Designing a small binder for a basic site on a host attachment protein

The target was a host attachment protein from unclassified Gammaproteobacteria, possibly a single domain of it. The site placed lysine, arginine and histidine side chains around a strand with exposed backbone groups, so a binder had to compete with water for a largely polar surface. All structures were modelled, and each effect came from comparing predicted interfaces, not from measurement.

Target sequence: MCSSLVIVAESSRARIFEMVNPGKPLTEIKDMVHPGSRAHAHDLTADLPGRSFDSRGQARHAMVDAMDVKEQQALLFAEQLAAYINTECRNNNLERLYIVAAPHFLGQLRKKLDAAAKHHIARQLNKNLVTMDEATIRKHLF

Starting binder, 63 residues: DNEEDDDDAEEIEVTIEADNIDDAYDYLYERMEANGFDLFERLEPEYEEGGRRFYKFRIFKDQ

Here is the predicted structure of the unmutated complex.
């Protein structure tokens, strides 16, 4: 029996479930957490204690860099997750793909999915359910 | 607990003509956002008719 994947994601974390038998509970097989996003934004602001506004917007530049780093980390995570999904969809063992993701992150993710992955999508829900239990996720999606 | 009673939300079948699946999803998402839908189901594989490509979906409000 071919299996299906259920991807539940937001900008820094993805939980990946396998659905082998429809109507039975999903089995979580992977919990991907992007390792740098929480540390990088905080470290940038903390690592620049001597910054002042005596230079042309240098403190403002540092805050922009911290915001750019956070958005860049989300984009890198979207690339990482998309690469995983694209690979699984090229595998003949995958039947269907189900995606549940925070709306903004979903937009970033779908731009990185290849055509094969997009053709595997059977359902998609534009919500952040990353912290929900399996039964709640299944109820929303199915 | 009767899902039809509370979430007898509108479901709409949408047929989208687009050159590729990327464009089809762009149109689909615009349509869903404009009407407050946040769940879709893909219907039928895409098909060609008269040299044009078509994609079918069913869109729902969340339950």
């Amino acid at each position: 029996m071919c299996s299906s994947l259920v991807i539940v994601a937001e900008s820094s974390r993805a939980r990946i479930f396998e659905m082998v038998n429809p109507g039975k509970p999903l089995t979580e097989i992977k919990d991907m957490v992007h390792p740098g996003s929480r540390a990088h934004a905080h470290d940038l602001t903390a690592d620049l204690p001597g910054r002042s506004f005596d230079s042309r917007g240098q403190a403002r530049h540092a805050m922009v860099d911290a915001m750019d780093v956070k958005e860049q980390q989300a984009l890198l995570f979207a690339e990482q997750l998309a690469a995983y999904i694209n690979t699984e969809c090229r595998n003949n063992n995958l039947e269907r793909l189900y995606i549940v993701a925070a709306p903004h992150f979903l937009g970033q993710l779908r731009k990185k999915l290849d055509a094969a992955a997009k053709h595997h999508i059977a359902r998609q829900l534009n919500k952040n359910l990353v912290t929900m239990d399996e039964a709640t996720i299944r109820k929303h999606l199915f | 607990d009767n899902e039809e009673d509370d979430d007898d939300a509108e479901e709409i079948e949408v047929t989208i003509e687009a050159d590729n699946i990327d464009d089809a999803y762009d149109y689909l998402y615009e349509r869903m956002e404009a009407n407050g839908f946040d769940l879709f189901e893909r219907l039928e594989p895409e098909y060609e008719e008269g040299g044009r490509r078509f994609y079918k979906f069913r869109i729902f409000k969340d339950q």

The binder's third strand paired with the target's strand, while its first helix lay against the target's Arg110, Lys118 and His119. Each mutant was made from the current lead, initially the starting design, and compared with it.

E41Q replaced a third-strand glutamate that packed against the target's Arg123 and formed a salt bridge with it. The substitution was expected to make little difference, and the current lead stood. Gln41 kept the packing and hydrogen-bonded to Arg123, suggesting that a neutral polar partner sufficed.

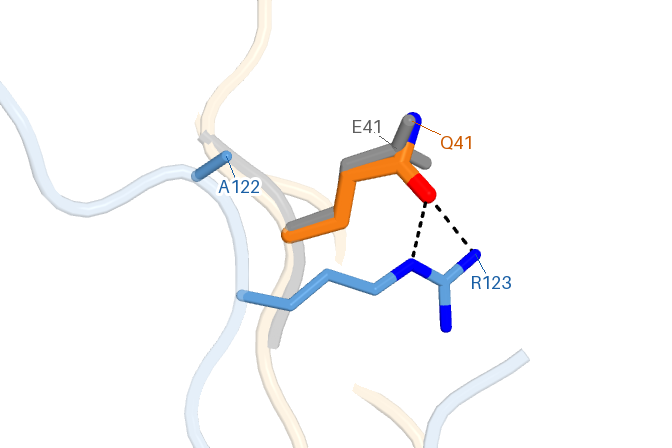
E41Q near the target's Ala122 and Arg123, with the old side chain gray, the new one orange and target residues blue. These views use one predicted model apiece and draw its polar contacts as dashes; only those that persist from model to model count as bonds in the text.

Y29P changed a first-helix tyrosine that rested on the target's Arg110. It was expected to hurt severely and was dropped. No reliable complex emerged, probably because proline both removed the ring and disrupted the helix's backbone hydrogen bonding.

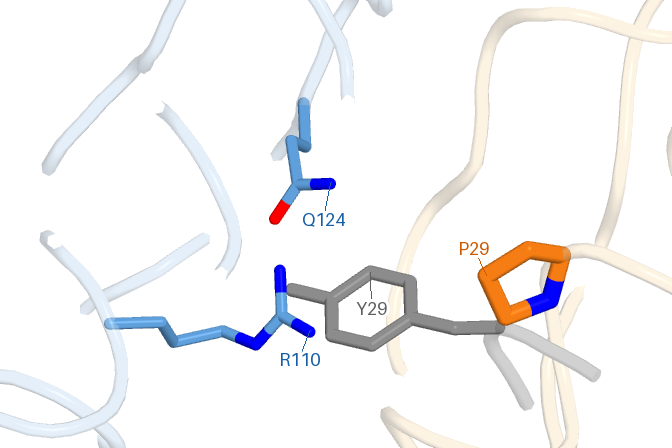
Y29P with the target's Arg110 and Gln124.

R42T altered a third-strand arginine that hydrogen-bonded to the target's backbone at Lys118 and His119, touched His119 and paired its own backbone with Ala122. This mutant was expected to help and became the current lead. Thr42 retained the pairing, packed on Ala122 and hydrogen-bonded to the backbone of Ile121. Threonine suits strands, and it may also have relieved repulsion from this basic surface.

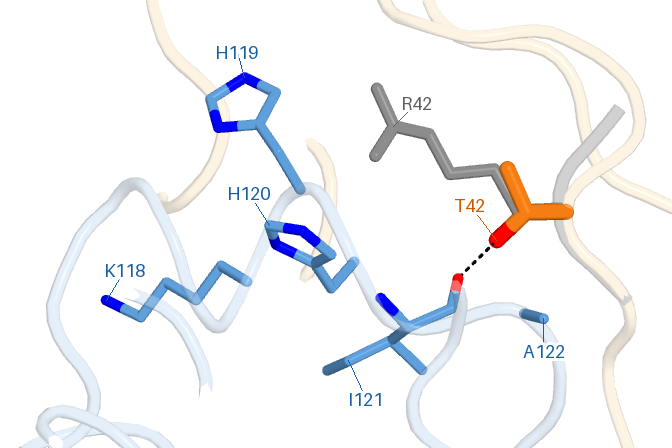
R42T with target residues Lys118 through Ala122.

T42Q then lengthened that side chain, which had contacted the target's Ile121 and Ala122. The change was expected to hurt badly, so threonine stayed. The model found no dependable binding arrangement. Glutamine may have been unable to reach the backbone groups used by either the shorter threonine or the longer arginine.

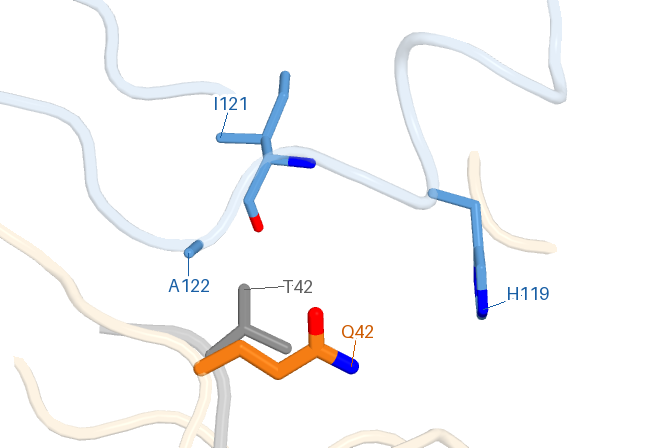
T42Q with the target's His119, Ile121 and Ala122.

E41R reversed the charge of the glutamate paired with the target's Arg123. It was expected to hurt greatly and was discarded. The binder could not be placed with confidence, plausibly because two arginines repelled each other where neutral glutamine had been tolerated.

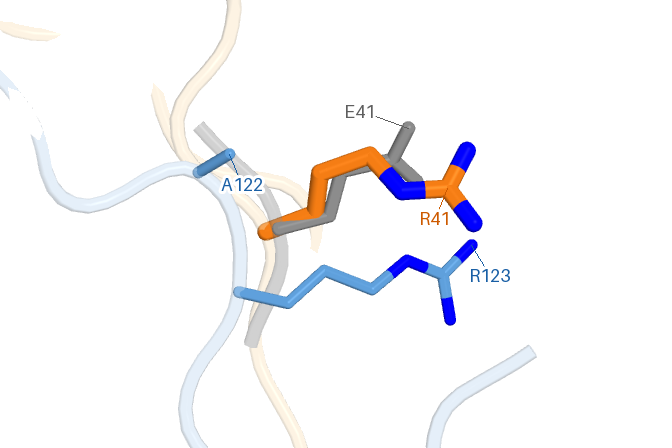
E41R laid onto the earlier design's pose, with the target's Ala122 and Arg123.

Y29W enlarged the helical ring lying on the target's Arg110. This was expected to hurt, and tyrosine was retained. Trp29 packed instead on the target's Pro103 and Asn126, while the binder's Tyr25 took up contact with Arg110. The larger ring apparently did not fit the space that tyrosine occupied.

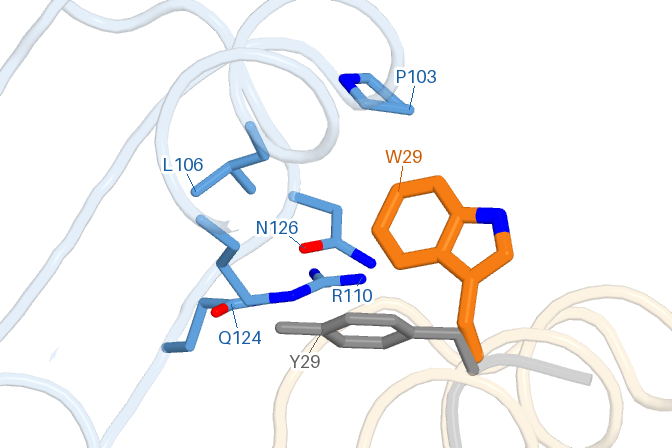
Y29W with the target's Pro103, Leu106, Arg110, Gln124 and Asn126.

D38S shortened a third-strand residue whose backbone hydrogen-bonded to that of the target's Asn126. The mutant was expected to hurt and was set aside. Ser38 preserved the pairing, but the binder's Asp62 lost its packing on the target's Leu125 and Lys127 and its hydrogen bond to His140. Position 38 may therefore have helped to position the binder's tail.

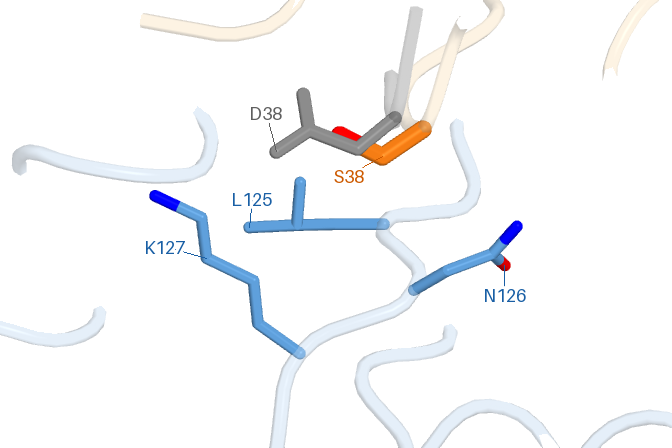
D38S with the target's Leu125, Asn126 and Lys127.

D22N and T42I were made together. Asp22, in the first helix, formed a salt bridge with the target's Lys118, and Thr42 contacted Ile121 and Ala122. The pair was expected to hurt heavily and was not kept. No credible complex was predicted. Losing the charge, the hydroxyl or both could have been responsible.

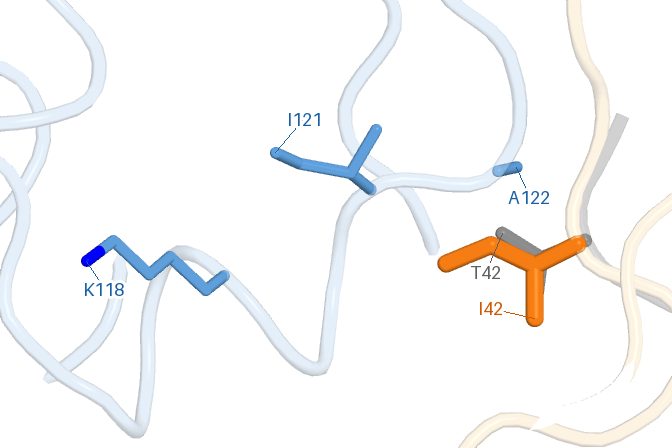
T42I with the target's Lys118, Ile121 and Ala122.

E41D shortened the acid facing the target's Arg123. Neither help nor harm was expected, and glutamate remained. Asp41 kept the salt bridge without the packing, and the binder's Leu39 now touched Arg123. Across the variants here, avoiding a positive charge seemed more important than length.

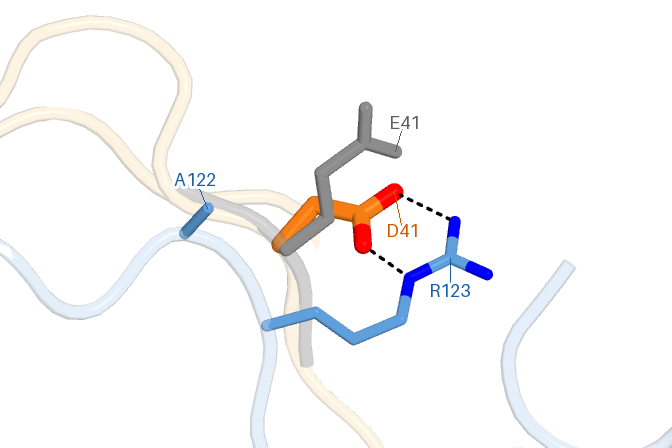
E41D with the target's Ala122 and Arg123.

E44F replaced a third-strand glutamate with no persistent target contact. The substitution was expected to help, making this mutant the current lead. Phe44 made no lasting contact either, so the interface did not explain the gain. Phenylalanine's preference for strands might have steadied the binder itself.

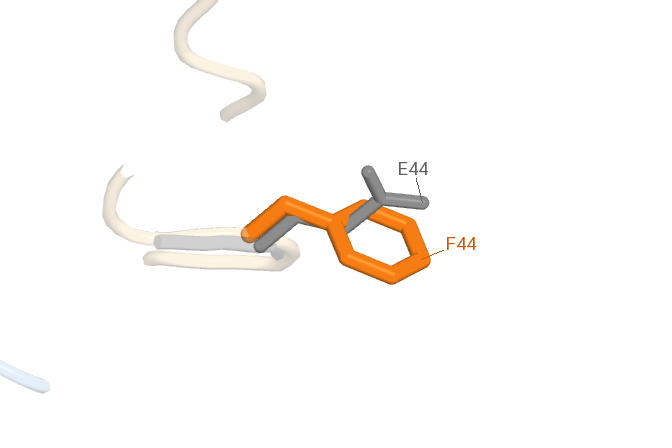
E44F, with no target residue close enough to draw.

N20D added a charge at a loop position that had no stable contact with the target. It was expected to be roughly neutral and was not adopted. Asp20 also stayed clear, suggesting that an extra acid without a partner offered little.

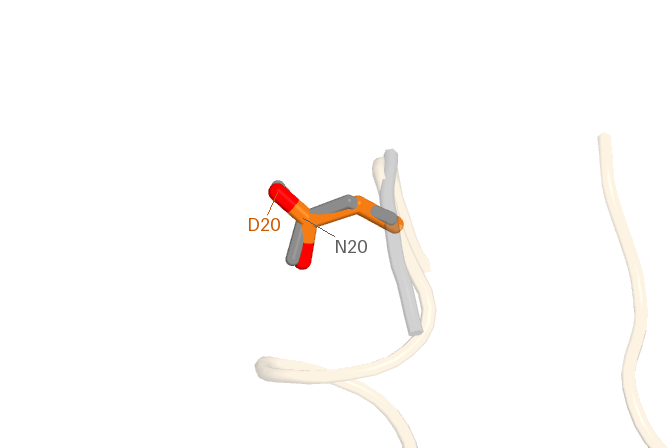
N20D, with no target residue near enough to show.

D1H and Y25L were combined. The terminal Asp1 had no steady target contact, whereas Tyr25, in the first helix, packed on the target's Lys118 and hydrogen-bonded to its backbone. Together they were expected to hurt, leaving the current lead unchanged. His1 remained unengaged, and Leu25 packed on Arg110 and Lys118 without the hydrogen bond. That loss was the likelier cause, although this mutant could not separate the substitutions.

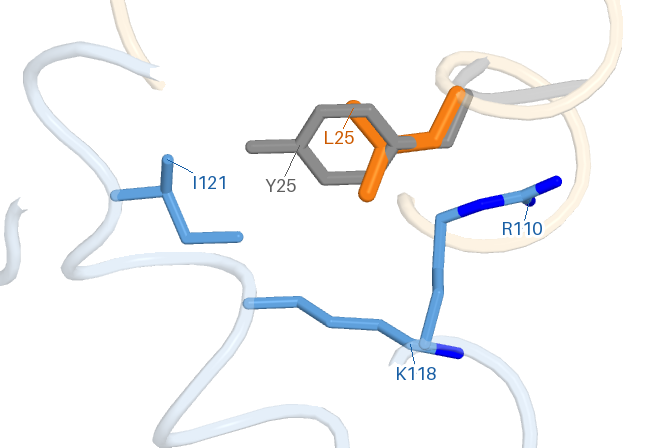
Y25L with the target's Arg110, Lys118 and Ile121.

D5E and D38N were also introduced together. Asp5, in the first strand, did not regularly touch the target, and Asp38 paired with the backbone of the target's Asn126. The combination was expected to help, and both substitutions entered the current lead. Glu5 remained off the interface and Asn38 kept the pairing, so the contacts offered no explanation and neither could be credited alone. Unlike serine, asparagine preserved aspartate's shape, which may have mattered more than charge.

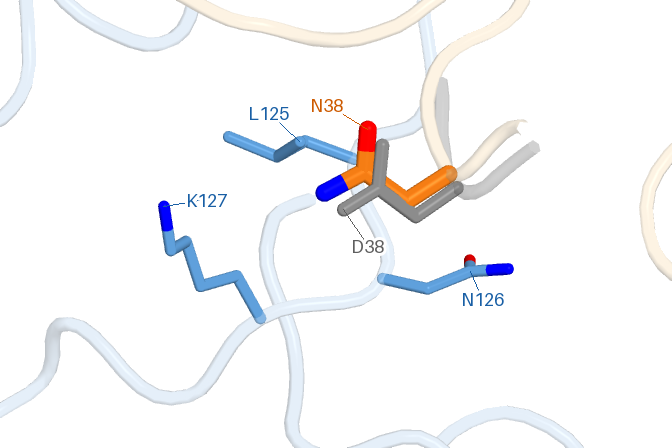
D38N with the target's Leu125, Asn126 and Lys127.

Y25L was next made alone, removing the ring and hydroxyl that engaged the target's Lys118. It was expected to hurt, and Tyr25 stayed. Leu25 packed on Lys118 but lacked the hydrogen bond. The binder's Ile21 gained contact with the target's Ala115, but its Glu46 lost His119 and its Asp62 lost the hydrogen bond to His140. Tyrosine thus seemed to help seat the wider interface.

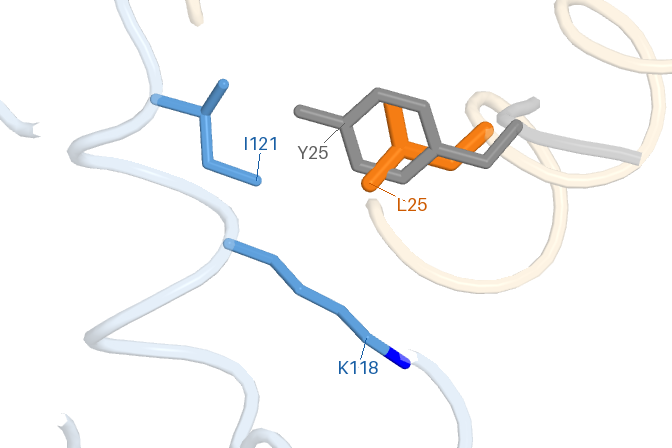
Y25L with the target's Lys118 and Ile121.

F40L and E46K formed another double mutant. Phe40, in the third strand, packed on the target's Ile121 and Gln124 and paired with the Gln124 backbone, while Glu46, in a loop, touched and hydrogen-bonded to His119. These changes were expected to hurt severely and were rejected. No trustworthy arrangement was found. Reduced hydrophobic packing and a positive charge near a basic surface were both plausible causes.

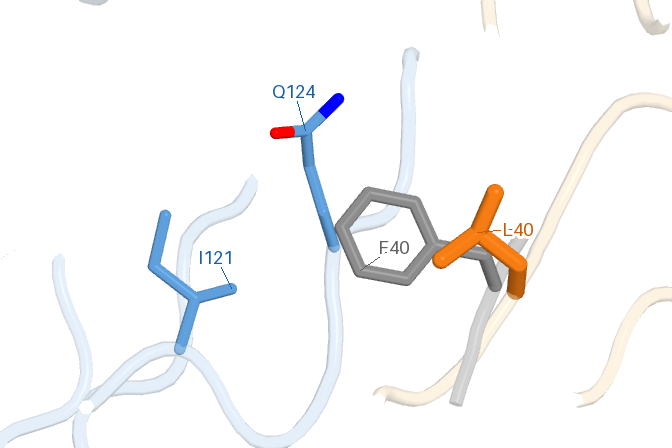
F40L laid onto the earlier design's pose, with the target's Ile121 and Gln124.

Q63N shortened the terminal residue, which only grazed the target's Lys139. No appreciable effect was expected, and glutamine was kept. Asn63 brushed Lys127 instead, consistent with a loosely held chain end.

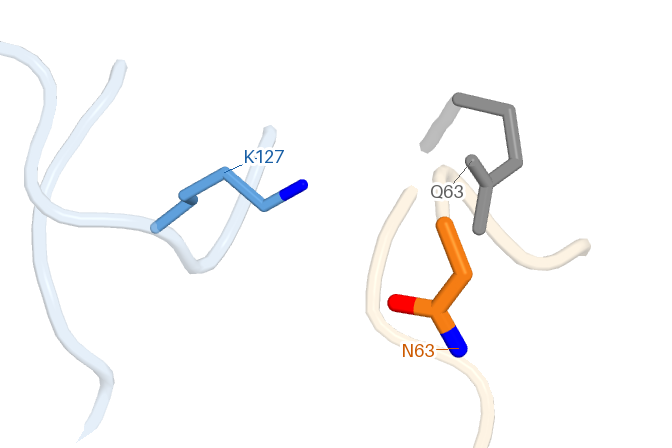
Q63N, with the old binder laid onto the new pose and the target's Lys127 shown.

The best design carried D5E, D38N, R42T and E44F. Its interface was modelled with confidence, and it was predicted to bind far better than the starting design.

Final binder: DNEEEDDDAEEIEVTIEADNIDDAYDYLYERMEANGFNLFETLFPEYEEGGRRFYKFRIFKDQ

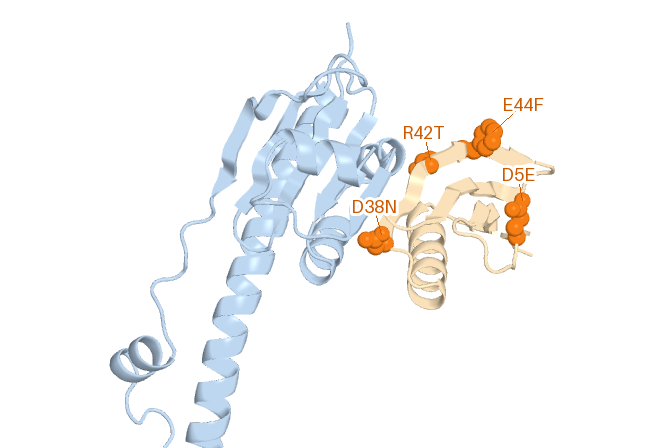
The final complex, with the target pale blue, the binder pale orange and the side chains that differed from the start as orange spheres.

The predictions favored a binder strand paired with the target's Ala122, Gln124 and Asn126. Along it, they favored threonine at binder position 42 and an acidic or neutral polar residue at 41, facing the target's Arg123. Asparagine at 38, introduced only alongside Glu5, and phenylalanine at 44 belonged to the preferred design, for reasons the contacts left open. On the helix, tyrosines were preferred at 25, against the target's Lys118, and at 29, against Arg110 and Gln124. The binder's Asp22, Phe40 and Glu46 appeared worth keeping, though none was changed alone, and its Asp62 tied the tail to the target's Lys127 and His140. The predictions disfavored leucine at 25, proline or tryptophan at 29, serine at 38, a positive charge at 41 and glutamine at 42.